Scientist: The target is a DUF4347 domain-containing protein from Blastopirellula.

Target sequence: MSYGQMILLTAADPWDLERLEAHLCADCEAEPEIGMLISSSPEGARFLELQWEDWAIAVVYESGDIVRQESAEIAQSFAEFREDQERIANCSQRIIVMASDDPEMEHFHDFALLIESLEKLPGAVLFDPENETFS

Starting minibinder: RSREYDLILSKLTERVYEIAASGGSADQVRRHYRIAKNLAARVGSPELERELREVLERVVAEIERAAQ

The two are predicted to dock like this:
């Protein structure tokens, strides 16, 4: 079972990985067995990793013109009847949550707790890019 | 019914009844439901989506009755 979530951060206040780490340390009830820390890929892309013995979640923060362009496309295509369509369209920062495979859904609850904590961020709008649906 | 169908249904059902038993809120149940619904959409079974909604409605009603 493969979990994923996009969170559009539609409020103007800028975020970053350090601020996200602080929020999750204070609020998130998920308890990664190994821990939570900011990591880097070999290419230098930074992400926040929550790690269990057999499972992990990567939380990626993205911002800028490409995010704004993709947010506008999402709003036009999938937010037609939402009252917040214009706020979504102008969004320039987002979080991408990606998890390693969980074939027995042993970590379903852990993923749900992380999303619950991220949903509390100001102006958070949850979008599933695979199904092209808002929550 | 596929293995994914049964797994999604059983895991949501287990989790939302645990939330209810531990004094959790309807909002917590709805969040778990939304995640399960997104997984169910990948299976493409309208029957699964209906069953997940029925579990949601049943557990939320129990939570709201207990809060009276």
């Amino acid at each position: 079972m493969s979990y994923g979530q996009m969170i559009l951060l539609t409020a103007a206040d800028p975020w970053d990985l350090e601020r996200l780490e602080a929020h999750l340390c204070a609020d998130c009830e998920a308890e990664p067995e190994i821990g939570m820390l900011i990591s880097s890929s070999p290419e230098g892309a930074r992400f926040l990793e929550l790690q269990w013995e057999d499972w992990a979640i990567a939380v990626v923060y993205e911002s800028g013109d490409i995010v704004r362009q993709e947010s506008a496309e999402i709003a036009q295509s999938f937010a037609e009847f939402r009252e917040d369509q214009e706020r979504i369209a102008n969004c320039s920062q987002r979080i991408i949550v990606m998890a390693s495979d969980d074939p027995e859904m042993e970590h379903f609850h852990d993923f749900a707790l992380l999303i619950e904590s991220l949903e509390k961020l100001p102006g958070a709008v949850l979008f599933d890019p695979e199904n092209e649906t808002f929550s | 019914r596929s293995r994914e169908y049964d797994l999604i249904l059983s895991k949501l059902t287990e989790r939302v009844y645990e939330i209810a038993a531990s004094g959790g809120s309807a909002d917590q149940v709805r969040r778990h439901y939304r995640i399960a619904k997104n997984l169910a959409a990948r299976v493409g079974s309208p029957e699964l989506e209906r069953e997940l909604r029925e579990v949601l409605e049943r557990v939320v009603a129990e939570i709201e009755r207990a809060a009276q």

Every structure and outcome we discuss is computed by a model rather than measured.

The first step is N38F. The binder's Asn38, in helix 2, rests against target Asp128 and makes a backbone hydrogen bond to Asn131. What happens?

Colleague: It ranks far worse. The phenylalanine only grazes target Gln5, Asp128 and Ser135, and the hydrogen bond disappears. A bulky nonpolar ring probably suits this polar patch poorly.

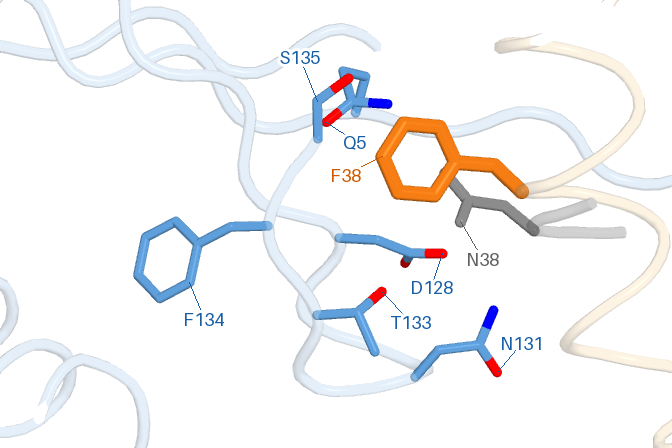
N38F near target Asp128 and Asn131, with the old side chain gray, the new one orange and target residues blue. Only one of the repeated predictions is pictured each time, with dashes for its possible hydrogen bonds; a bond that most other predictions lack is treated as absent in the text.

Scientist: What about R15Y+N38S? Binder Arg15, in helix 1, touches target His109, and Asn38 lies by Asp128.

Colleague: The ranking hardly moves, so neither is kept. Tyr15 contacts target Phe108 and His109 and hydrogen-bonds to the Glu106 backbone. Ser38 hydrogen-bonds to Asp128 and keeps the Asn131 link. Both may be neutral, or they may cancel.

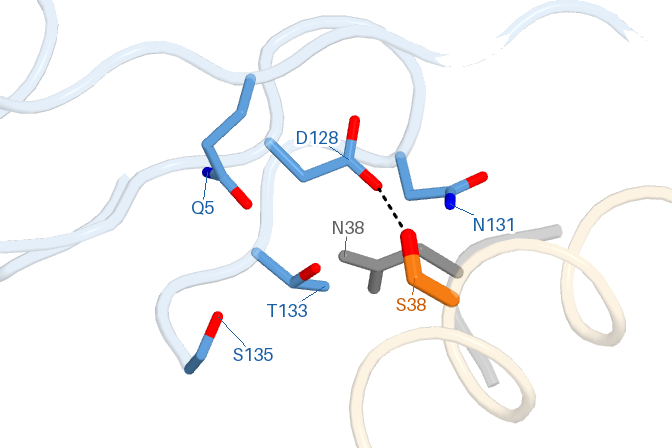
N38S beside target Asp128 and Asn131.

Scientist: And R15E alone, reversing the charge beside target His109?

Colleague: That ranks better and is carried forward. Glu15 hydrogen-bonds to His109 and also reaches Phe108. A carboxylate is plausibly a better partner for histidine than arginine is.

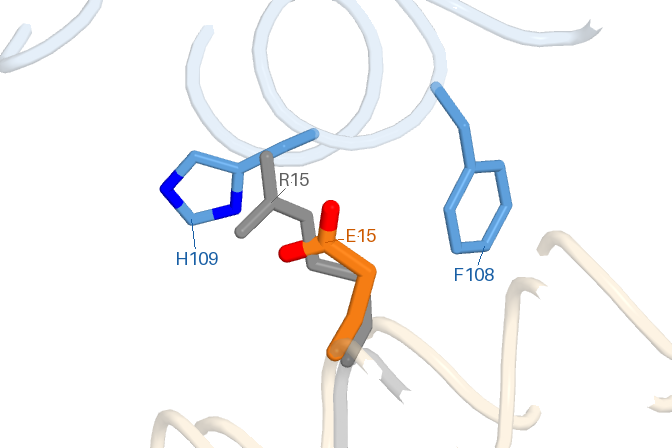
R15E with target Phe108 and His109.

Scientist: Next is I35L. Binder Ile35, in helix 2, sits against Phe108, Phe111, Ala112 and Ile115 on a target helix.

Colleague: The predicted effect is positive, and Leu35 joins the best design so far. It touches the same residues, so the contacts don't explain the gain. Leucine's different branching may fit this hydrophobic surface better, or favor the binder's helix.

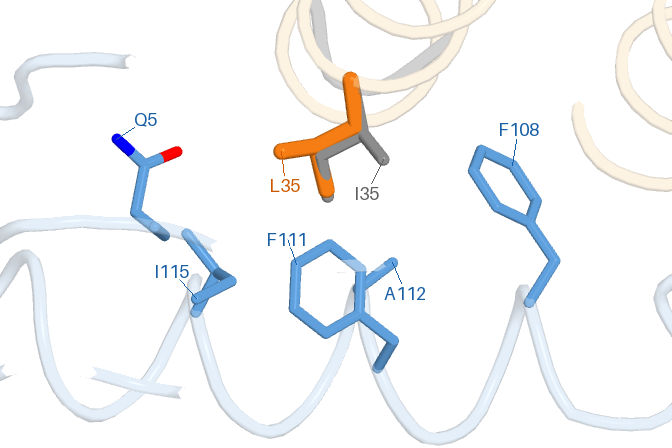
I35L among target Phe108, Phe111, Ala112 and Ile115.

Scientist: How does A36V+N38S fare? Binder Ala36 just brushes target Phe108, and Asn38 contacts Asp128 and Asn131.

Colleague: Far worse than the best design so far. Val36 presses on Phe108 and Ser38 bonds to Asp128, but binder Glu15 loses its hydrogen bond to His109. Crowding by valine is conceivable, since serine appeared harmless in the earlier pair, but neither mutation is isolated.

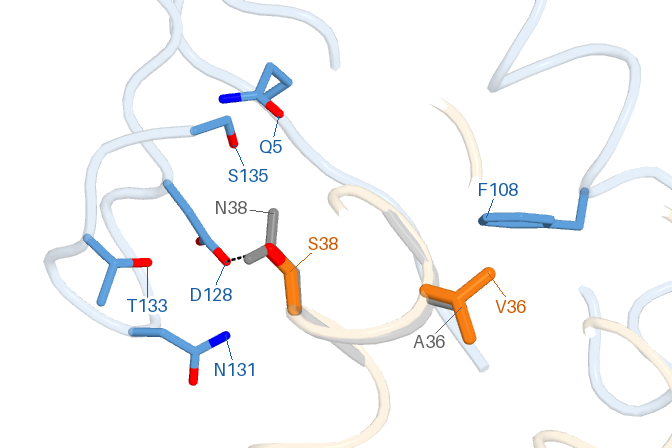
A36V+N38S near target Phe108, Asp128 and Asn131.

Scientist: Does N38F behave differently with Glu15 and Leu35 in place? Asn38 still meets target Asp128 and Asn131.

Colleague: Again the effect is strongly negative. The model cannot place this binder reliably, so there are no contacts to interpret, but the result fits a preference for polar side chains here.

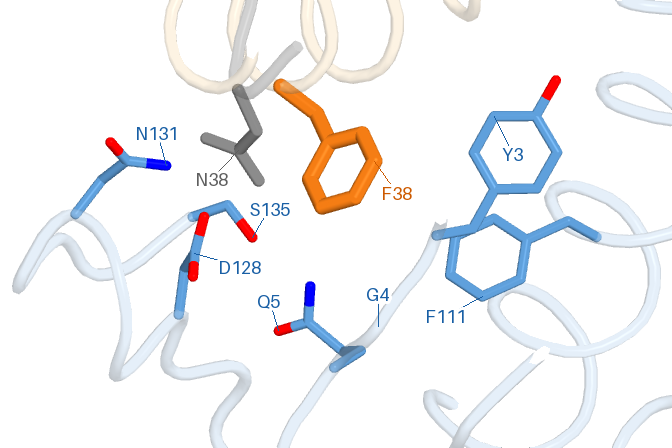
N38F with target Gln5, Asp128 and Asn131.

Scientist: Now K11W, in helix 1. Binder Lys11 lies along target Met105 and Phe108.

Colleague: It ranks far worse. Tryptophan touches the same pair, while binder Arg31 loses its salt bridge to Glu119 and binder His32 its hydrogen bond to His109. The rigid ring may shift the binder where flexible lysine could adapt.

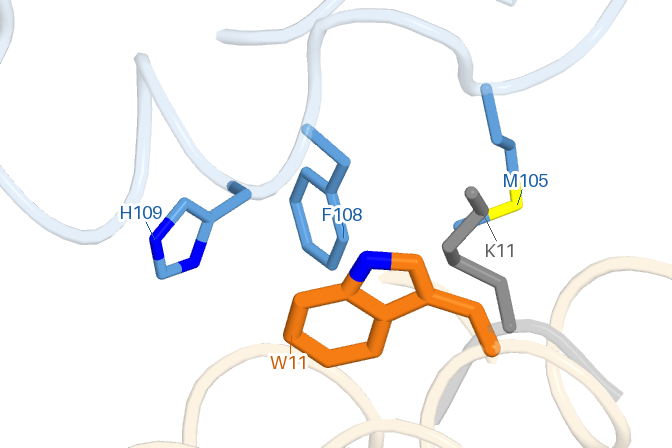
K11W against target Met105 and Phe108.

Scientist: What does L7R do? Binder Leu7, in helix 1, leans on Glu104 and Met105 in a target loop.

Colleague: Its predicted effect is negative. Arg7 gains a salt bridge to Glu104 and a hydrogen bond to the Pro103 backbone, but leaves Met105. That nonpolar contact seems to be worth more than the polar gains.

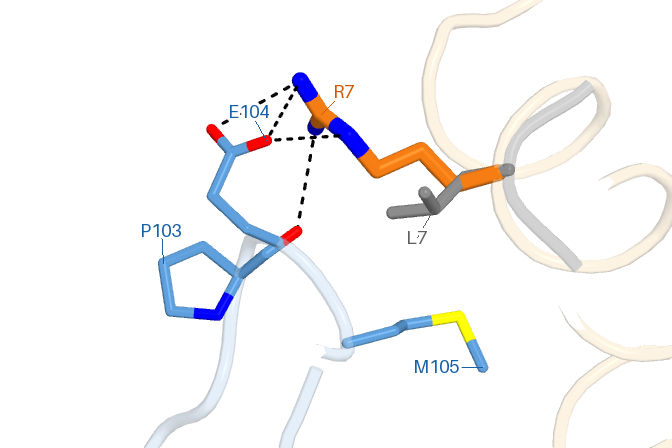
L7R by target Pro103, Glu104 and Met105.

Scientist: Then L39Y, in helix 2, where binder Leu39 touches target Met1, Tyr3 and Phe108?

Colleague: The design ranks far worse. Tyr39 keeps those neighbors, adds Phe111 and hydrogen-bonds to the Gly4 backbone. However, binder Glu4 loses Met1 and binder Arg31 loses close contact with Glu116, suggesting that the larger side chain disturbs the surrounding fit.

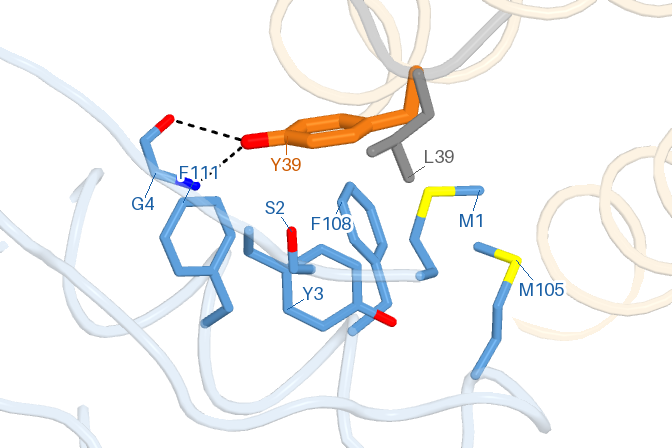
L39Y among target Met1, Tyr3, Gly4, Phe108 and Phe111.

Scientist: How about I8F? Binder Ile8, in helix 1, contacts target Met1.

Colleague: The predicted effect is large and negative. Phe8 reaches both Met1 and Met105, but the binder loses its Glu15 hydrogen bond to His109 and its Arg31 salt bridge to Glu116. The ring may wedge the binder out of position.

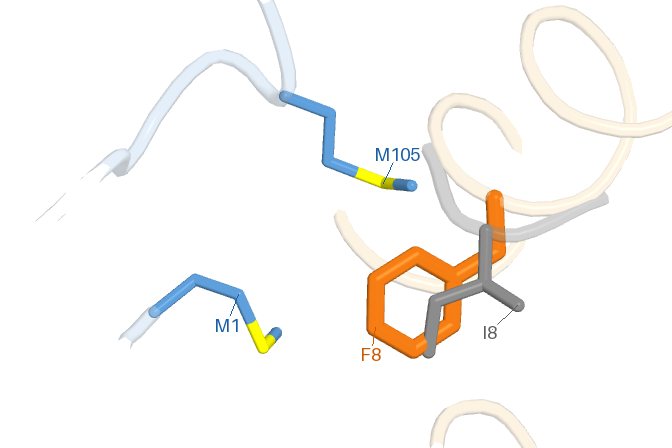
I8F beside target Met1 and Met105.

Scientist: Next comes H32Y+R34Y, both in helix 2. Binder His32 hydrogen-bonds to target His109 and touches Ala112. Arg34 forms a salt bridge with Glu119 and touches Ser135.

Colleague: This ranks better, and both are kept. Tyr32 lies across Phe108, His109 and Ala112, still hydrogen-bonding to His109. Tyr34 retains Ser135 but gives up the salt bridge, while binder Arg31 gains Leu126 and a bond to the Ser135 backbone. Broader coverage of the target helix may help, though the credit belongs to the pair.

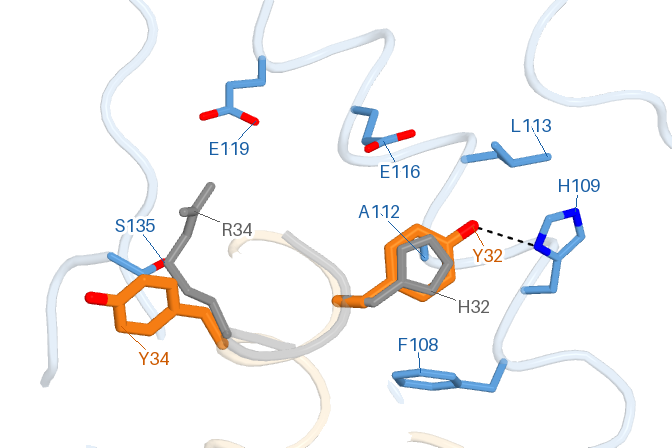
H32Y+R34Y with target Phe108, His109, Ala112, Glu119 and Ser135.

Scientist: On that design, what about I8Y? Ile8 now touches target Met1 and Met105.

Colleague: It ranks far worse. Tyr8 meets the same methionines, but binder Glu4 loses Met1 and binder Arg31 its hydrogen bonds to Ser135. As with phenylalanine, the ring is probably too bulky.

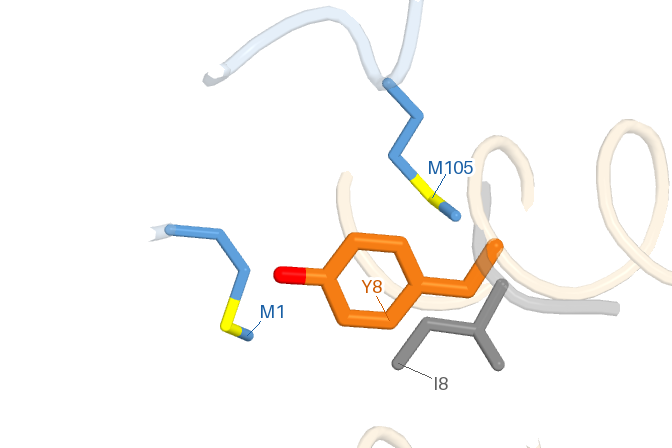
I8Y beside target Met1 and Met105.

Scientist: And L7R in this background, with Leu7 still against target Glu104 and Met105?

Colleague: This time the effect is strongly negative. Arg7 pairs with Glu104 and again abandons Met105, while binder Arg3 loses its own salt bridge to Glu104. The arginines may compete for one partner.

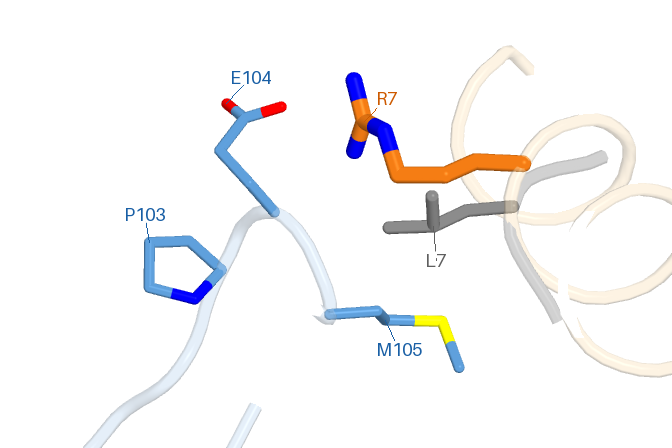
L7R near target Glu104 and Met105.

Scientist: What follows from E15Q+L39F? Binder Glu15 hydrogen-bonds to target His109, and Leu39 touches Tyr3 and Phe108.

Colleague: The pair ranks worse. Gln15 contacts Phe108 instead of His109, and Phe39 adds Met1 and Met105. The lost hydrogen bond, the extra bulk or both could be responsible.

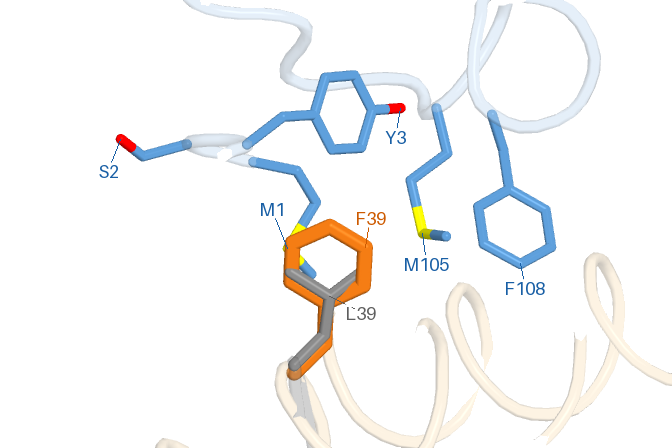
L39F among target Met1, Tyr3, Met105 and Phe108.

Scientist: Now R3K, early in helix 1. Binder Arg3 has a salt bridge to target Glu104 and a hydrogen bond to the Pro103 backbone.

Colleague: The predicted effect is negligible, and Arg3 stays. Lysine keeps the salt bridge alone, so the backbone bond appears dispensable.

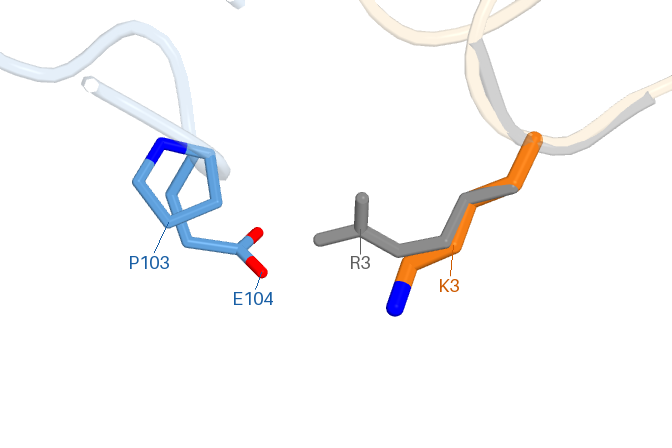
R3K with target Pro103 and Glu104.

Scientist: How does E4P+L39A compare? Binder Glu4, in helix 1, touches target Met1, and Leu39 meets Tyr3 and Phe108.

Colleague: It ranks far worse, with no trustworthy placement of the binder. Proline could disrupt the helix and alanine could leave a hydrophobic gap, but this step cannot separate them.

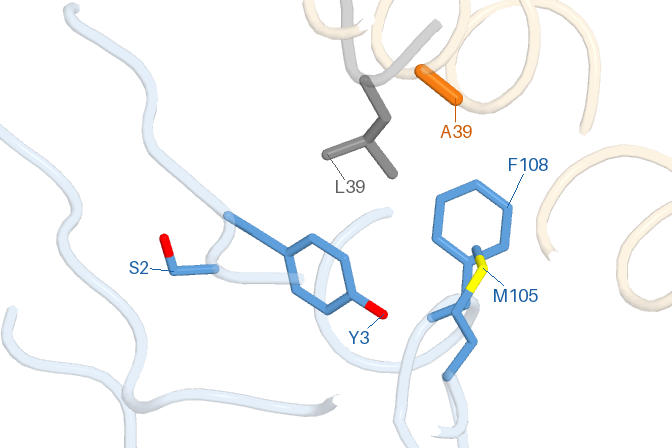
L39A near target Tyr3 and Phe108.

Scientist: And A41T? Binder Ala41, in helix 2, only skims target Asn131.

Colleague: It ranks about the same and is not kept. Threonine makes fuller contact with Asn131, which apparently matters little at this edge of the interface.

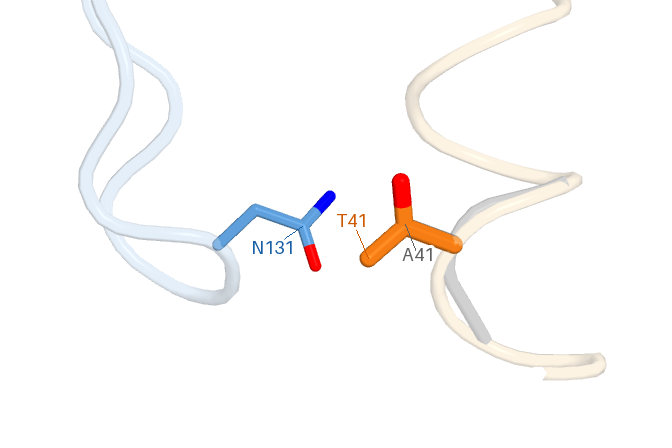
A41T next to target Asn131.

Scientist: What about N38Q? Binder Asn38 now hydrogen-bonds to target Asp128, besides its backbone bond to Asn131.

Colleague: The ranking is essentially unchanged, so Asn38 remains. Glutamine loses the hydrogen bond to Asp128 but still touches it and keeps the Asn131 link. A longer polar side chain seems tolerated.

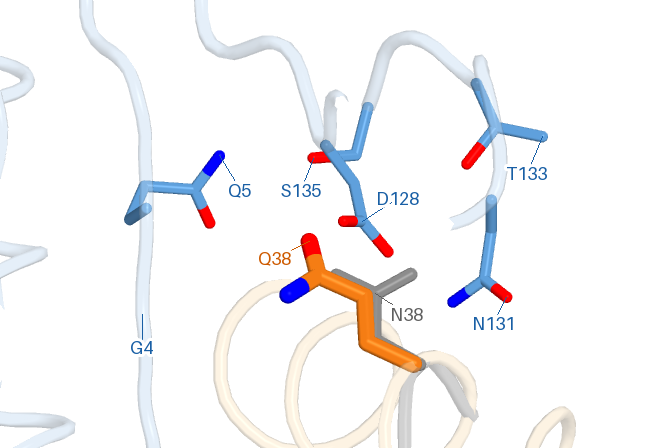
N38Q by target Asp128 and Asn131.

Scientist: Which design is best overall?

Colleague: The one carrying R15E+H32Y+R34Y+I35L. It ranks far better than the start, and its interface is predicted with confidence.

Final sequence: RSREYDLILSKLTEEVYEIAASGGSADQVRRYYYLAKNLAARVGSPELERELREVLERVVAEIERAAQ

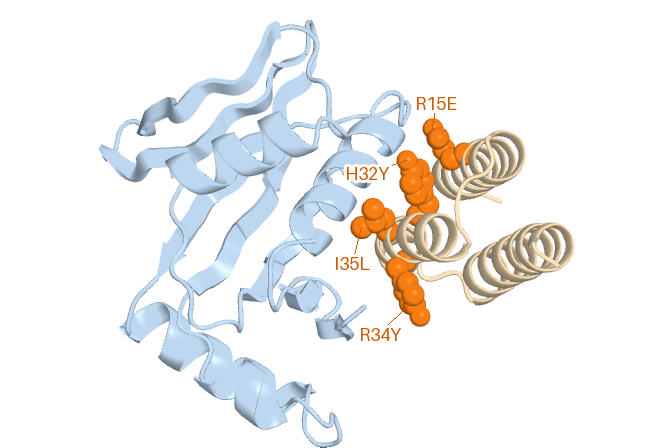
The final complex, with the target pale blue, the binder pale orange and the side chains changed from the start as orange spheres.

Scientist: So what does this target want from a binder?

Colleague: The predictions favor medium-sized aliphatic side chains on its hydrophobic surface. Binder Leu35 covers target Phe108, Phe111, Ala112 and Ile115, and Leu39 meets Tyr3 and Phe108. Binder Leu7 and Ile8 cover target Met105, with Ile8 also reaching Met1.

Around that core, they favor binder Glu15 bonding to target His109, tyrosines at 32 and 34 as a pair, and a polar residue such as asparagine or glutamine at 38, facing target Asp128. Arginine or lysine at binder position 3 pairs with target Glu104. Binder Arg31 and Arg42 form salt bridges to target Glu119 and Glu130, though neither is varied in these steps.

The predictions disfavor aromatic rings at binder position 8, tryptophan at 11, phenylalanine at 38, tyrosine at 39 and arginine at 7. Extra contacts at a mutated position often come with losses elsewhere, so the fit of the whole interface appears to matter more than any single new bond.